Student: The nanobody in front of us has to grip helices that show leucines and alanines right beside lysines, arginines, aspartates and glutamates. How can one surface satisfy both the greasy patch and the charges around it? The target is the Tol-pal system protein YbgF from Hyphomicrobiales, perhaps a single domain of it.
Target sequence: MGPQVAALPSSGAPKDLFDLGSGQIQRQDYVAAEQTFRQFLTTYPSDRLVPEATYFLGESLFQRRDYKDAAENFLQVSTKYPNAPRAPEALLRLGQSLAALNEREAACATLGEVDRKYPRASSTVRQAVEREQKRAGC
Starting nanobody: QVQLVETGGGLVQPGGSLKLSCAASGSLADMSIHGWYRQAPGKQRELVATMLGDTSVSSEDSVKGRFTISRDNAKNTVYLQMNSLKPEDTAVYYCNALRFGYEYNRYWGQGTQVTVSS

Backbone model:
Amino acid sequence: MGPQVAALPSSGAPKDLFDLGSGQIQRQDYVAAEQTFRQFLTTYPSDRLVPEATYFLGESLFQRRDYKDAAENFLQVSTKYPNAPRAPEALLRLGQSLAALNEREAACATLGEVDRKYPRASSTVRQAVEREQKRAGC
Amino acid sequence: QVQLVETGGGLVQPGGSLKLSCAASGSLADMSIHGWYRQAPGKQRELVATMLGDTSVSSEDSVKGRFTISRDNAKNTVYLQMNSLKPEDTAVYYCNALRFGYEYNRYWGQGTQVTVSS
Repeated sequence: MGPQVAALPSSGAPKDLFDLGSGQIQRQDYVAAEQTFRQFLTTYPSDRLVPEATYFLGESLFQRRDYKDAAENFLQVSTKYPNAPRAPEALLRLGQSLAALNEREAACATLGEVDRKYPRASSTVRQAVEREQKRAGC
Repeated sequence: QVQLVETGGGLVQPGGSLKLSCAASGSLADMSIHGWYRQAPGKQRELVATMLGDTSVSSEDSVKGRFTISRDNAKNTVYLQMNSLKPEDTAVYYCNALRFGYEYNRYWGQGTQVTVSS
């Protein structure tokens, strides 16, 4: 996959698989969503939807309380795709995952980073950061 | 299987600088978060600097950007550059690493003493 002239904007198979996973999230089928987004990332690792697919894989794992794997995926969004639309939410979720793993100091540092790195994050995200900081004892 | 060993502590005058090293016996390339913590006598351990992945670094407000964490994968070593040292920075300093995923684990070093006094 070089820098040659690319095909038309991606539609079809990658988007179809992504939309399947999104529907699974919407109906809270996190077991299926995890499998679908893992398949997406394995099959289409360079697709433009990779940042959002990585986030939804993390969310599926988070909802299944697999915080170790959730943290890995949220970290990838936060560090590899810091400008992606869901990067602020991913950093919040990373902090929550660390708190669930009893990594209080790392969780507090991560949650504090949301406001520094994303000062224009939505009020919903900022309020969630404050709640999680309080809950973790930051 | 990873062991972390801190070196570089010692006595330094206020305003001085010190660079701590944290050598690893195993690969640091797979670590997800690195941190430097410190613990002064009678106080709880506190995080002073973190590195998320291999590129995103921050320091705590208590050190106000005077401390910088970095990593050299070729030397398998994490560093803490400490500048403008104050007596309040006197503590035992520990490095820490977290690995995520199914091989989740947390690693701590043994600590190195930093003393800032006249």

Tutor: By matching each side chain to its own neighborhood, which we can study one candidate at a time, always against the best design so far, the baseline. Every structure and every verdict on binding here is computed; nothing has been measured. Residues are numbered sequentially along each chain.

Student: Start with CDR3. Phe100 of the nanobody lies against the target's Ala71, Glu72, Leu75, Leu94 and Leu98. What happens with glutamine in place of Phe100?

Tutor: That candidate is expected to reduce affinity greatly, so the baseline stays as it is. Gln100 has no reliably predicted placement, so its contacts can't be read. A likely reason is that a polar amide suits this leucine-rich patch poorly.

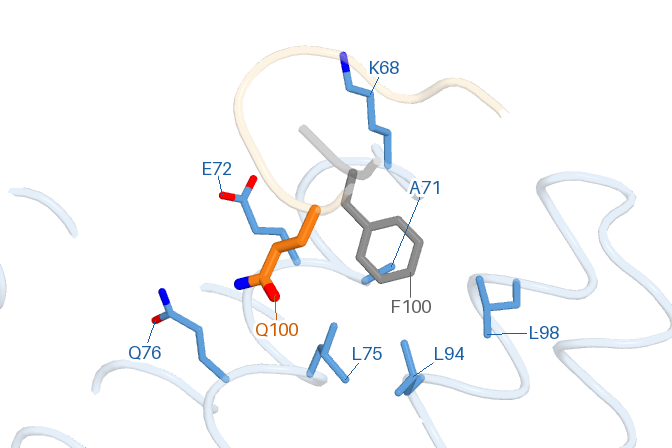
Glutamine in place of Phe100, with the old side chain in gray, the new one in orange and target residues including Leu75, Leu94 and Leu98 in blue. The close-ups each come from a single predicted structure, whose polar contacts are dashed; some don't hold up in repeat predictions, and the text doesn't count them.

Student: And leucine in place of Phe100, facing the same five target residues?

Tutor: This replacement is expected to enhance affinity, and it becomes the new baseline. Leu100 keeps Ala71, Glu72 and Leu75 but gives up Leu94 and Leu98. Fewer contacts don't explain a gain; perhaps a smaller greasy side chain simply fits better here.

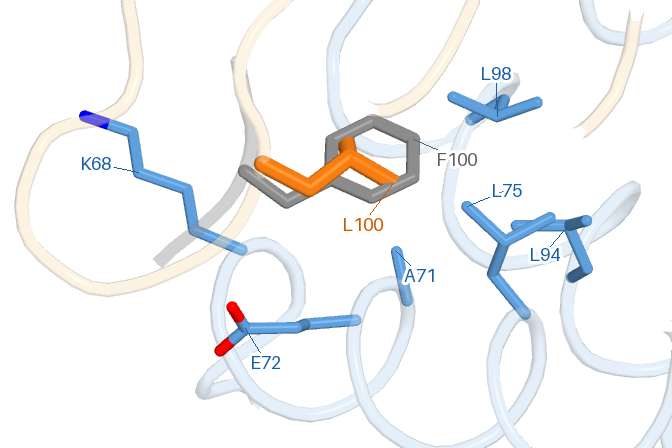
Leucine in place of Phe100, near the target's Ala71, Glu72, Leu75, Leu94 and Leu98.

Student: Elsewhere in CDR3, the nanobody's Leu98 rests against the target's Glu103. What does isoleucine in place of Leu98 do?

Tutor: It is expected to enhance affinity, so Ile98 joins Leu100 in the baseline. The new side chain touches the same Glu103. The two residues are equally greasy and alike in size, and the contacts don't show where the benefit comes from.

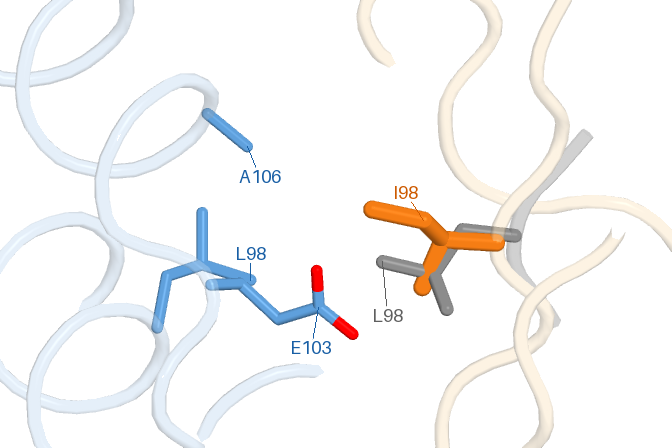
Isoleucine in place of the nanobody's Leu98, beside the target's Leu98, Glu103 and Ala106.

Student: In CDR2, Val57 makes no steady contact with the target. Would isoleucine in place of Val57 reach something?

Tutor: It does reach the target's Glu113, yet affinity is expected to stay about level, and the baseline is unchanged. Meanwhile the nanobody's Arg106 loses its packing against Glu103. One contact gained and one lost may roughly cancel.

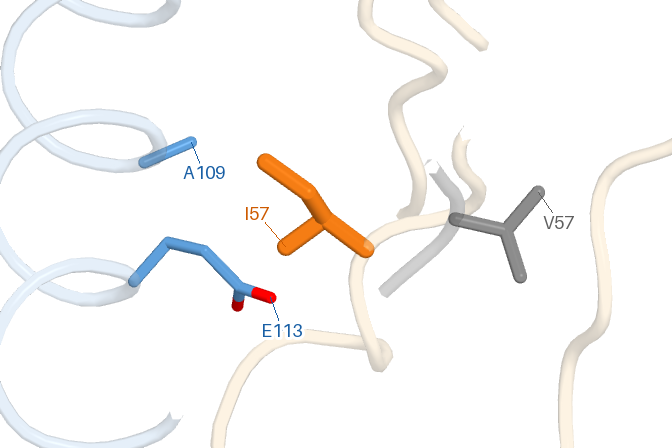
Isoleucine in place of Val57, near the target's Ala109 and Glu113.

Student: Gly101 in CDR3 has no side chain, but its backbone hydrogen-bonds to the backbone of the target's Lys68. What about methionine in place of Gly101?

Tutor: A large loss: the candidate is expected to reduce affinity greatly and is set aside. Met101 lies against Glu72, and the nanobody's Ser32 gains a hydrogen bond to that same residue. However, the bond to Lys68 disappears, as does the one from Tyr102's backbone to Asp69. The added bulk probably disturbs this backbone pairing.

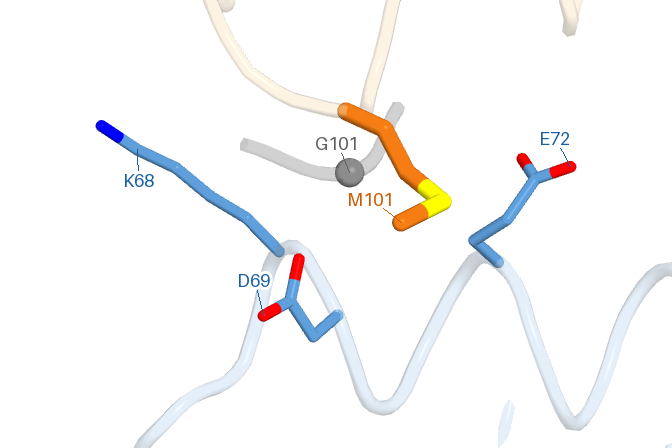
Methionine in place of Gly101, near the target's Lys68, Asp69 and Glu72.

Student: Next, three replacements together: serine in place of Gly53, glutamate in place of Ser56 and tyrosine in place of Arg106. In the baseline, Gly53 only grazes the target's Leu75 and Thr79, Ser56 has no steady contact, and Arg106 forms a salt bridge with Glu103 while lying against it.

Tutor: Together they are expected to reduce affinity greatly, and the baseline holds. Ser53 makes fuller contact with Leu75 and Thr79, Glu56 still finds no steady partner, and Tyr106 is left with only a marginal touch on Glu103. Losing a positive charge opposite a glutamate is a plausible cost, but the trio can't be split into individual effects.

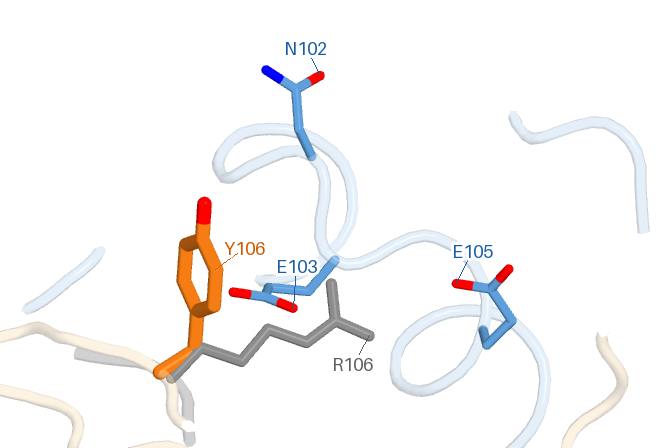
Tyrosine in place of Arg106, near the target's Asn102, Glu103 and Glu105.

Student: Another trio: methionine in place of Thr55, serine in place of Gly101 and threonine in place of Tyr102. Thr55 has no steady contact, Gly101 holds Lys68 through its backbone, and Tyr102's backbone bonds to Asp69.

Tutor: This candidate is expected to reduce affinity, so nothing carries forward. Met55 finds the target's Lys117 and Ser101 meets Glu72, where Ser32 also gains a hydrogen bond. Against that, both backbone bonds vanish, Thr102 hardly meets Asp69, Tyr104 leaves Leu101 and Arg106 no longer lies against Glu103. The lost backbone bonds may matter, though no single replacement can be blamed.

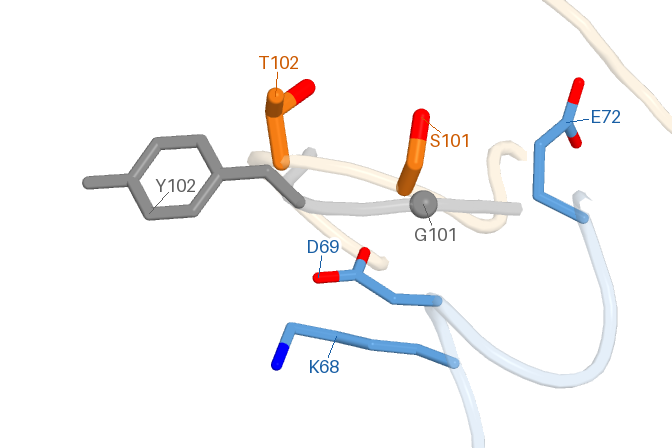
Serine in place of Gly101 and threonine in place of Tyr102, near the target's Lys68, Asp69 and Glu72.

Student: Then isoleucine in place of Ser56, proline in place of Tyr102 and serine in place of Arg106. So Ser56 starts without a steady contact, Tyr102 with its backbone bond to Asp69, and Arg106 with its salt bridge to Glu103.

Tutor: As a set, they are expected to enhance affinity, and all three enter the baseline. Ile56 now touches the target's Ser78, Thr79, Glu113 and Lys117. Pro102 lies against Asp69 without the hydrogen bond, and Ser106 swaps the salt bridge for a hydrogen bond to Glu103. In the framework, Arg45 gains a salt bridge with Glu105 and a backbone hydrogen bond to Arg104, while Leu47 moves from Glu105 to Ala109. The broad new contact of Ile56 may help, but the gain belongs to the set.

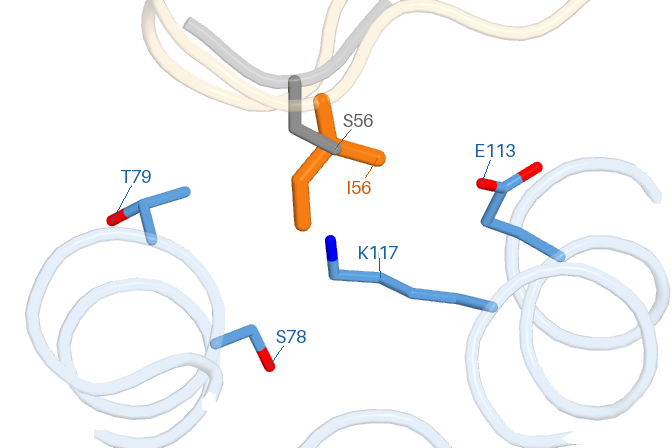
Isoleucine in place of Ser56, near the target's Ser78, Thr79, Glu113 and Lys117.

Student: Leu52 in CDR2 only skims the target's Leu75, Thr79, Leu91 and Thr110. What if phenylalanine stands in place of Leu52?

Tutor: Affinity is expected to be essentially unchanged, and Leu52 stays in the baseline. Phe52 makes firmer contact with Leu75, Leu94 and Thr110, but Ile56 loses Glu113. The larger ring probably buys contact in one place at the expense of another.

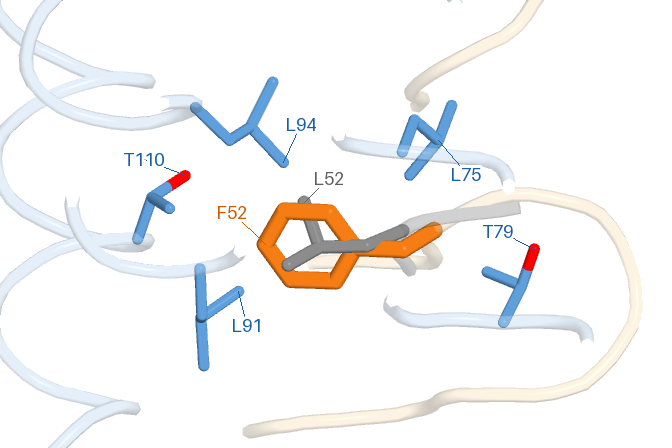
Phenylalanine in place of Leu52, near the target's Leu75, Thr79, Leu91, Leu94 and Thr110.

Student: Now that same phenylalanine in place of Leu52, plus alanine in place of Ile98 and leucine in place of Tyr104. Ile98 touches Glu103; Tyr104 touches Lys68, Leu101 and Glu103, and hydrogen-bonds to Glu103.

Tutor: The combination is expected to reduce affinity greatly, so the baseline stands. None of the three new side chains has a dependable predicted position. Because Phe52 alone is about neutral, suspicion falls on the other two: alanine is smaller, and leucine can't offer tyrosine's side-chain hydrogen bond. Their shares remain unseparated.

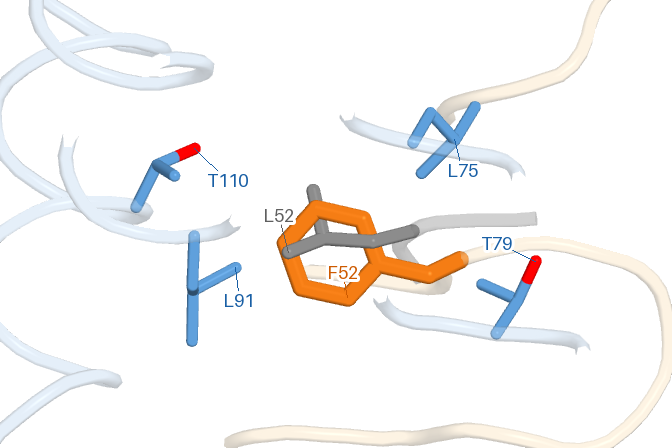
Phenylalanine in place of Leu52, laid onto the earlier design's pose near the target's Leu75, Thr79, Leu91 and Thr110.

Student: Keep phenylalanine in place of Leu52, but pair it with phenylalanine in place of Ile98 and lysine in place of Ser106. The last two positions both meet Glu103, Ser106 through a hydrogen bond.

Tutor: Again the candidate is expected to reduce affinity greatly, and it goes no further. Lys106 does form a salt bridge with Glu103, Phe98 still touches that residue, Phe52 meets Ala109 and Thr110, and Ser58 reaches Glu113. But Arg45 loses its links to Arg104 and Glu105, and Leu47 shifts from Ala109 back to Glu105. The new salt bridge evidently doesn't make up for the rest, whichever replacement is responsible.

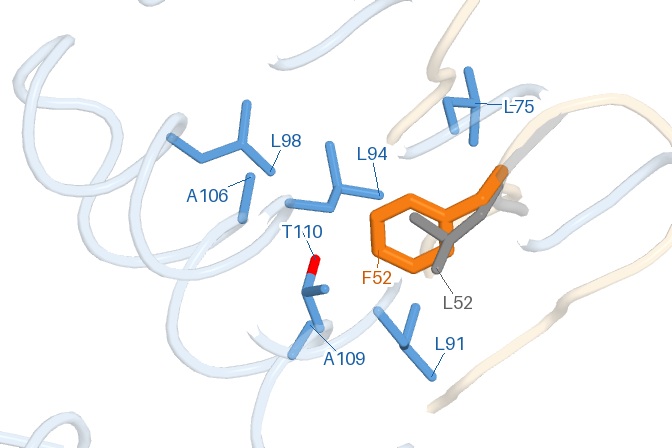
Phenylalanine in place of Leu52, near the target's Leu75, Leu91, Leu94, Ala109 and Thr110.

Student: Can we isolate serine in place of Gly101, the residue whose backbone pairs with Lys68?

Tutor: Yes, and alone it is expected to reduce affinity; glycine remains in the baseline. Ser101 touches Glu72, Ser32 bonds to Glu72 and Leu52 meets Thr110, but the Lys68 bond is gone. Arg45 also loses Arg104 and Glu105, while Leu47 trades Ala109 for Glu105. Even a small side chain seems unwelcome here.

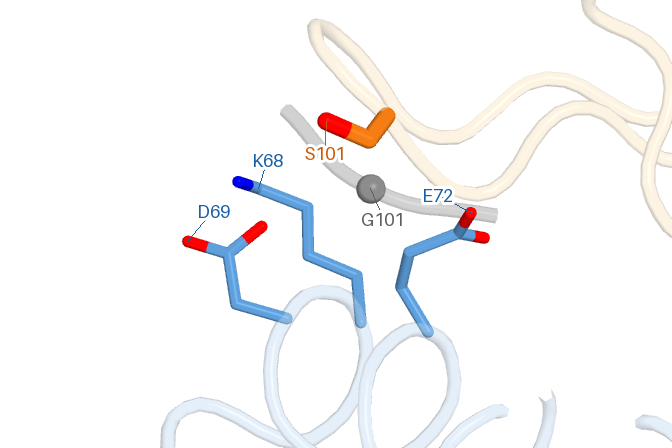
Serine in place of Gly101, near the target's Lys68, Asp69 and Glu72.

Student: Back to Leu52, with its light touch on Leu75, Thr79, Leu91 and Thr110. How does valine in place of Leu52 fare?

Tutor: It is expected to reduce affinity greatly, so the baseline keeps leucine. Val52 merely brushes Leu75, Leu94, Ala106 and Thr110. Arg45 again loses Arg104 and Glu105, and Leu47 moves from Ala109 to Glu105. Valine may be too small to fill this greasy spot, though so large a drop is more than its few contacts explain.

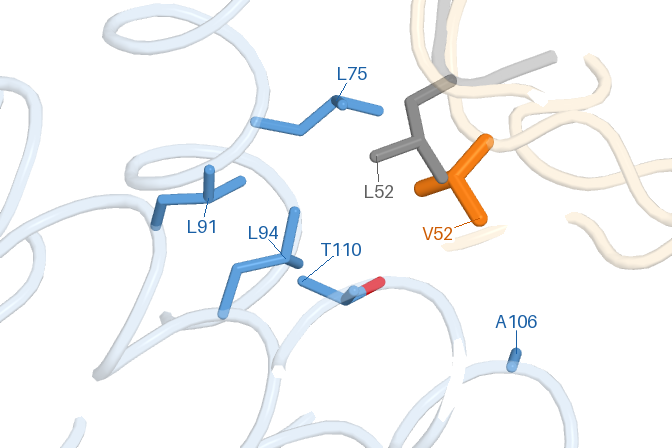
Valine in place of Leu52, near the target's Leu75, Leu91, Leu94, Ala106 and Thr110.

Student: Consider valine in place of Thr55, leucine in place of Ser58 and leucine in place of Pro102. Thr55 just reaches Thr79, Ser58 hydrogen-bonds to Glu113, and Pro102 lies against Asp69.

Tutor: That trio is expected to reduce affinity and is not adopted. Val55 touches Thr79 more firmly, Leu52 gains Thr110, and Leu102's backbone bonds to Asp69. Yet Leu58 has no steady contact, and Ile56 loses Thr79 and Glu113. Leucine's side chain can't replace serine's hydrogen bond, a possible part of the cost, but the effects stay entangled.

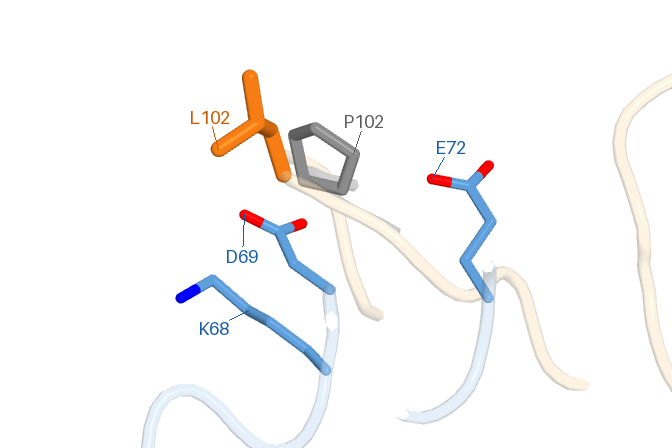
Leucine in place of Pro102, near the target's Lys68, Asp69 and Glu72.

Student: What about serine in place of Pro102 by itself, at the spot facing Asp69?

Tutor: No real change in affinity is expected, and proline stays in the baseline. Ser102 replaces the packing against Asp69 with a backbone hydrogen bond to it. The two ways of meeting Asp69 may be worth about the same.

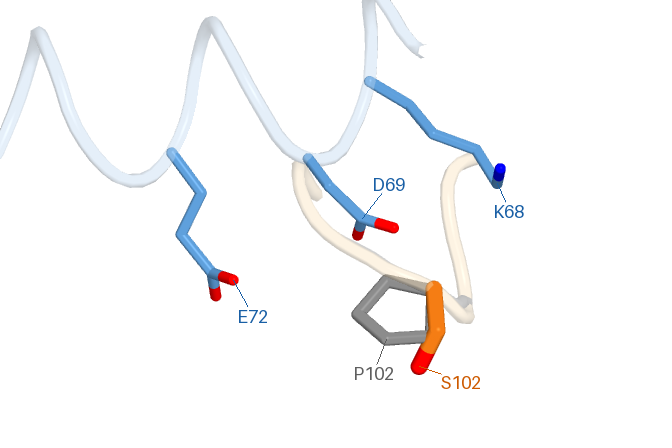
Serine in place of Pro102, near the target's Lys68, Asp69 and Glu72.

Student: One more mixed candidate: phenylalanine in place of Leu52, valine in place of Leu100 and asparagine in place of Ser106. Leu100 covers Ala71, Glu72 and Leu75, and Ser106 hydrogen-bonds to Glu103.

Tutor: It is expected to reduce affinity, leaving the baseline intact. Phe52 touches Leu75, Leu94, Thr110 and Glu113, Asn106 keeps the bond to Glu103 and adds packing, and Ser58 meets Arg116. Val100, however, loses Leu75, Ile33 loses the target's Leu98, Ile98 loses Glu103, and Arg45 loses its bond to Arg104. Smaller valine may cover the greasy patch less well, but it wasn't tried alone.

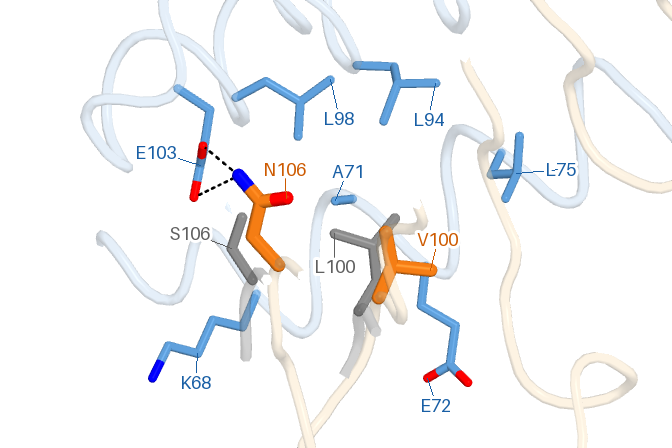
Valine in place of Leu100 and asparagine in place of Ser106, near the target's Ala71, Glu72, Leu75 and Glu103.

Student: Tyr104 combines packing against Lys68, Leu101 and Glu103 with a hydrogen bond to Glu103. Does tryptophan in place of Tyr104 do the same job?

Tutor: Not fully: it is expected to reduce affinity, and tyrosine stays. Trp104 touches the same three residues but lacks the hydrogen bond to Glu103. That missing bond is the likeliest reason.

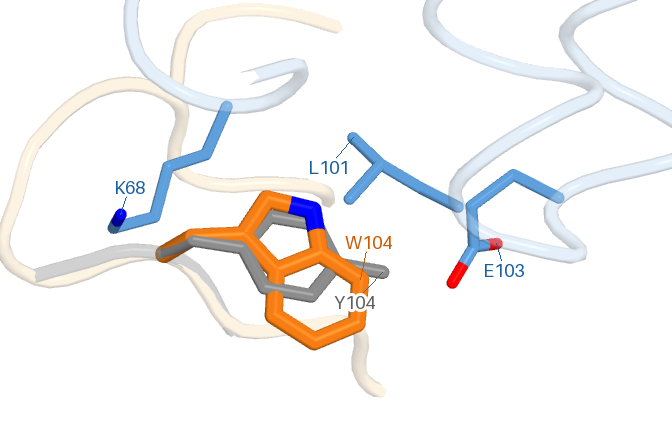
Tryptophan in place of Tyr104, near the target's Lys68, Leu101 and Glu103.

Student: And lysine in place of Pro102, putting a positive charge near Asp69?

Tutor: Affinity is expected to hold about steady, so the baseline is kept. Lys102 bonds to Asp69 through its backbone, and no salt bridge appears. The added charge seems to find no use.

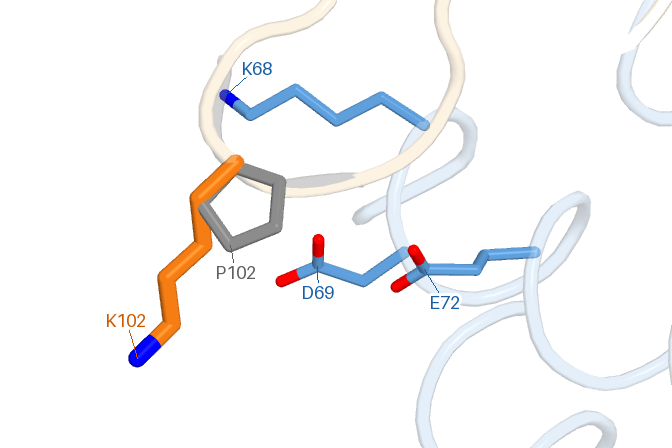
Lysine in place of Pro102, near the target's Lys68, Asp69 and Glu72.

Student: Which design comes out on top?

Tutor: The baseline carrying Ile56, Ile98, Leu100, Pro102 and Ser106. Compared with the starting nanobody, it is expected to enhance affinity greatly, and its modelled interface is confident.
Final nanobody: QVQLVETGGGLVQPGGSLKLSCAASGSLADMSIHGWYRQAPGKQRELVATMLGDTIVSSEDSVKGRFTISRDNAKNTVYLQMNSLKPEDTAVYYCNAIRLGPEYNSYWGQGTQVTVSS

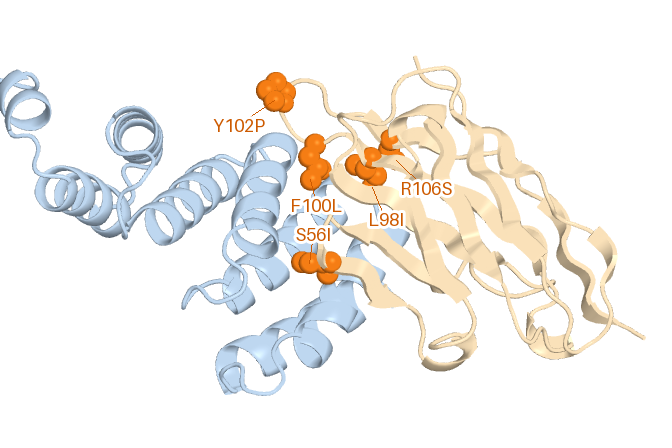
The whole final complex, with the target in pale blue, the nanobody in pale orange and the side chains that differ from the start as orange spheres.

Student: So what does this target want from a binder?

Tutor: The predictions favor a greasy residue at position 100, against Ala71, Glu72 and Leu75: leucine beats phenylalanine, and glutamine is to be avoided. Position 52 accepts leucine or phenylalanine but not the smaller valine. Position 101 should stay glycine, whose backbone pairs with Lys68, since serine and methionine both cost affinity. Position 104 wants tyrosine, which adds a hydrogen bond to Glu103 that tryptophan lacks.

At position 98, isoleucine is preferred over leucine; alanine and phenylalanine appear only in losing combinations. Position 102 is forgiving, with proline, serine and lysine about equal beside Asp69.

Other lessons are less certain. Isoleucine at 56 and serine at 106 arrived together in a winning set, so neither has proven its worth alone. A salt bridge from position 106 to Glu103 isn't essential, since the set that gave it up still gained. Keeping Ser58 near Glu113 and Arg45 near Glu105 looks prudent, though neither was tested alone. Above all, the predictions advise against judging a replacement by its new contacts only: several candidates gained some and still lost affinity, often as contacts elsewhere fell away.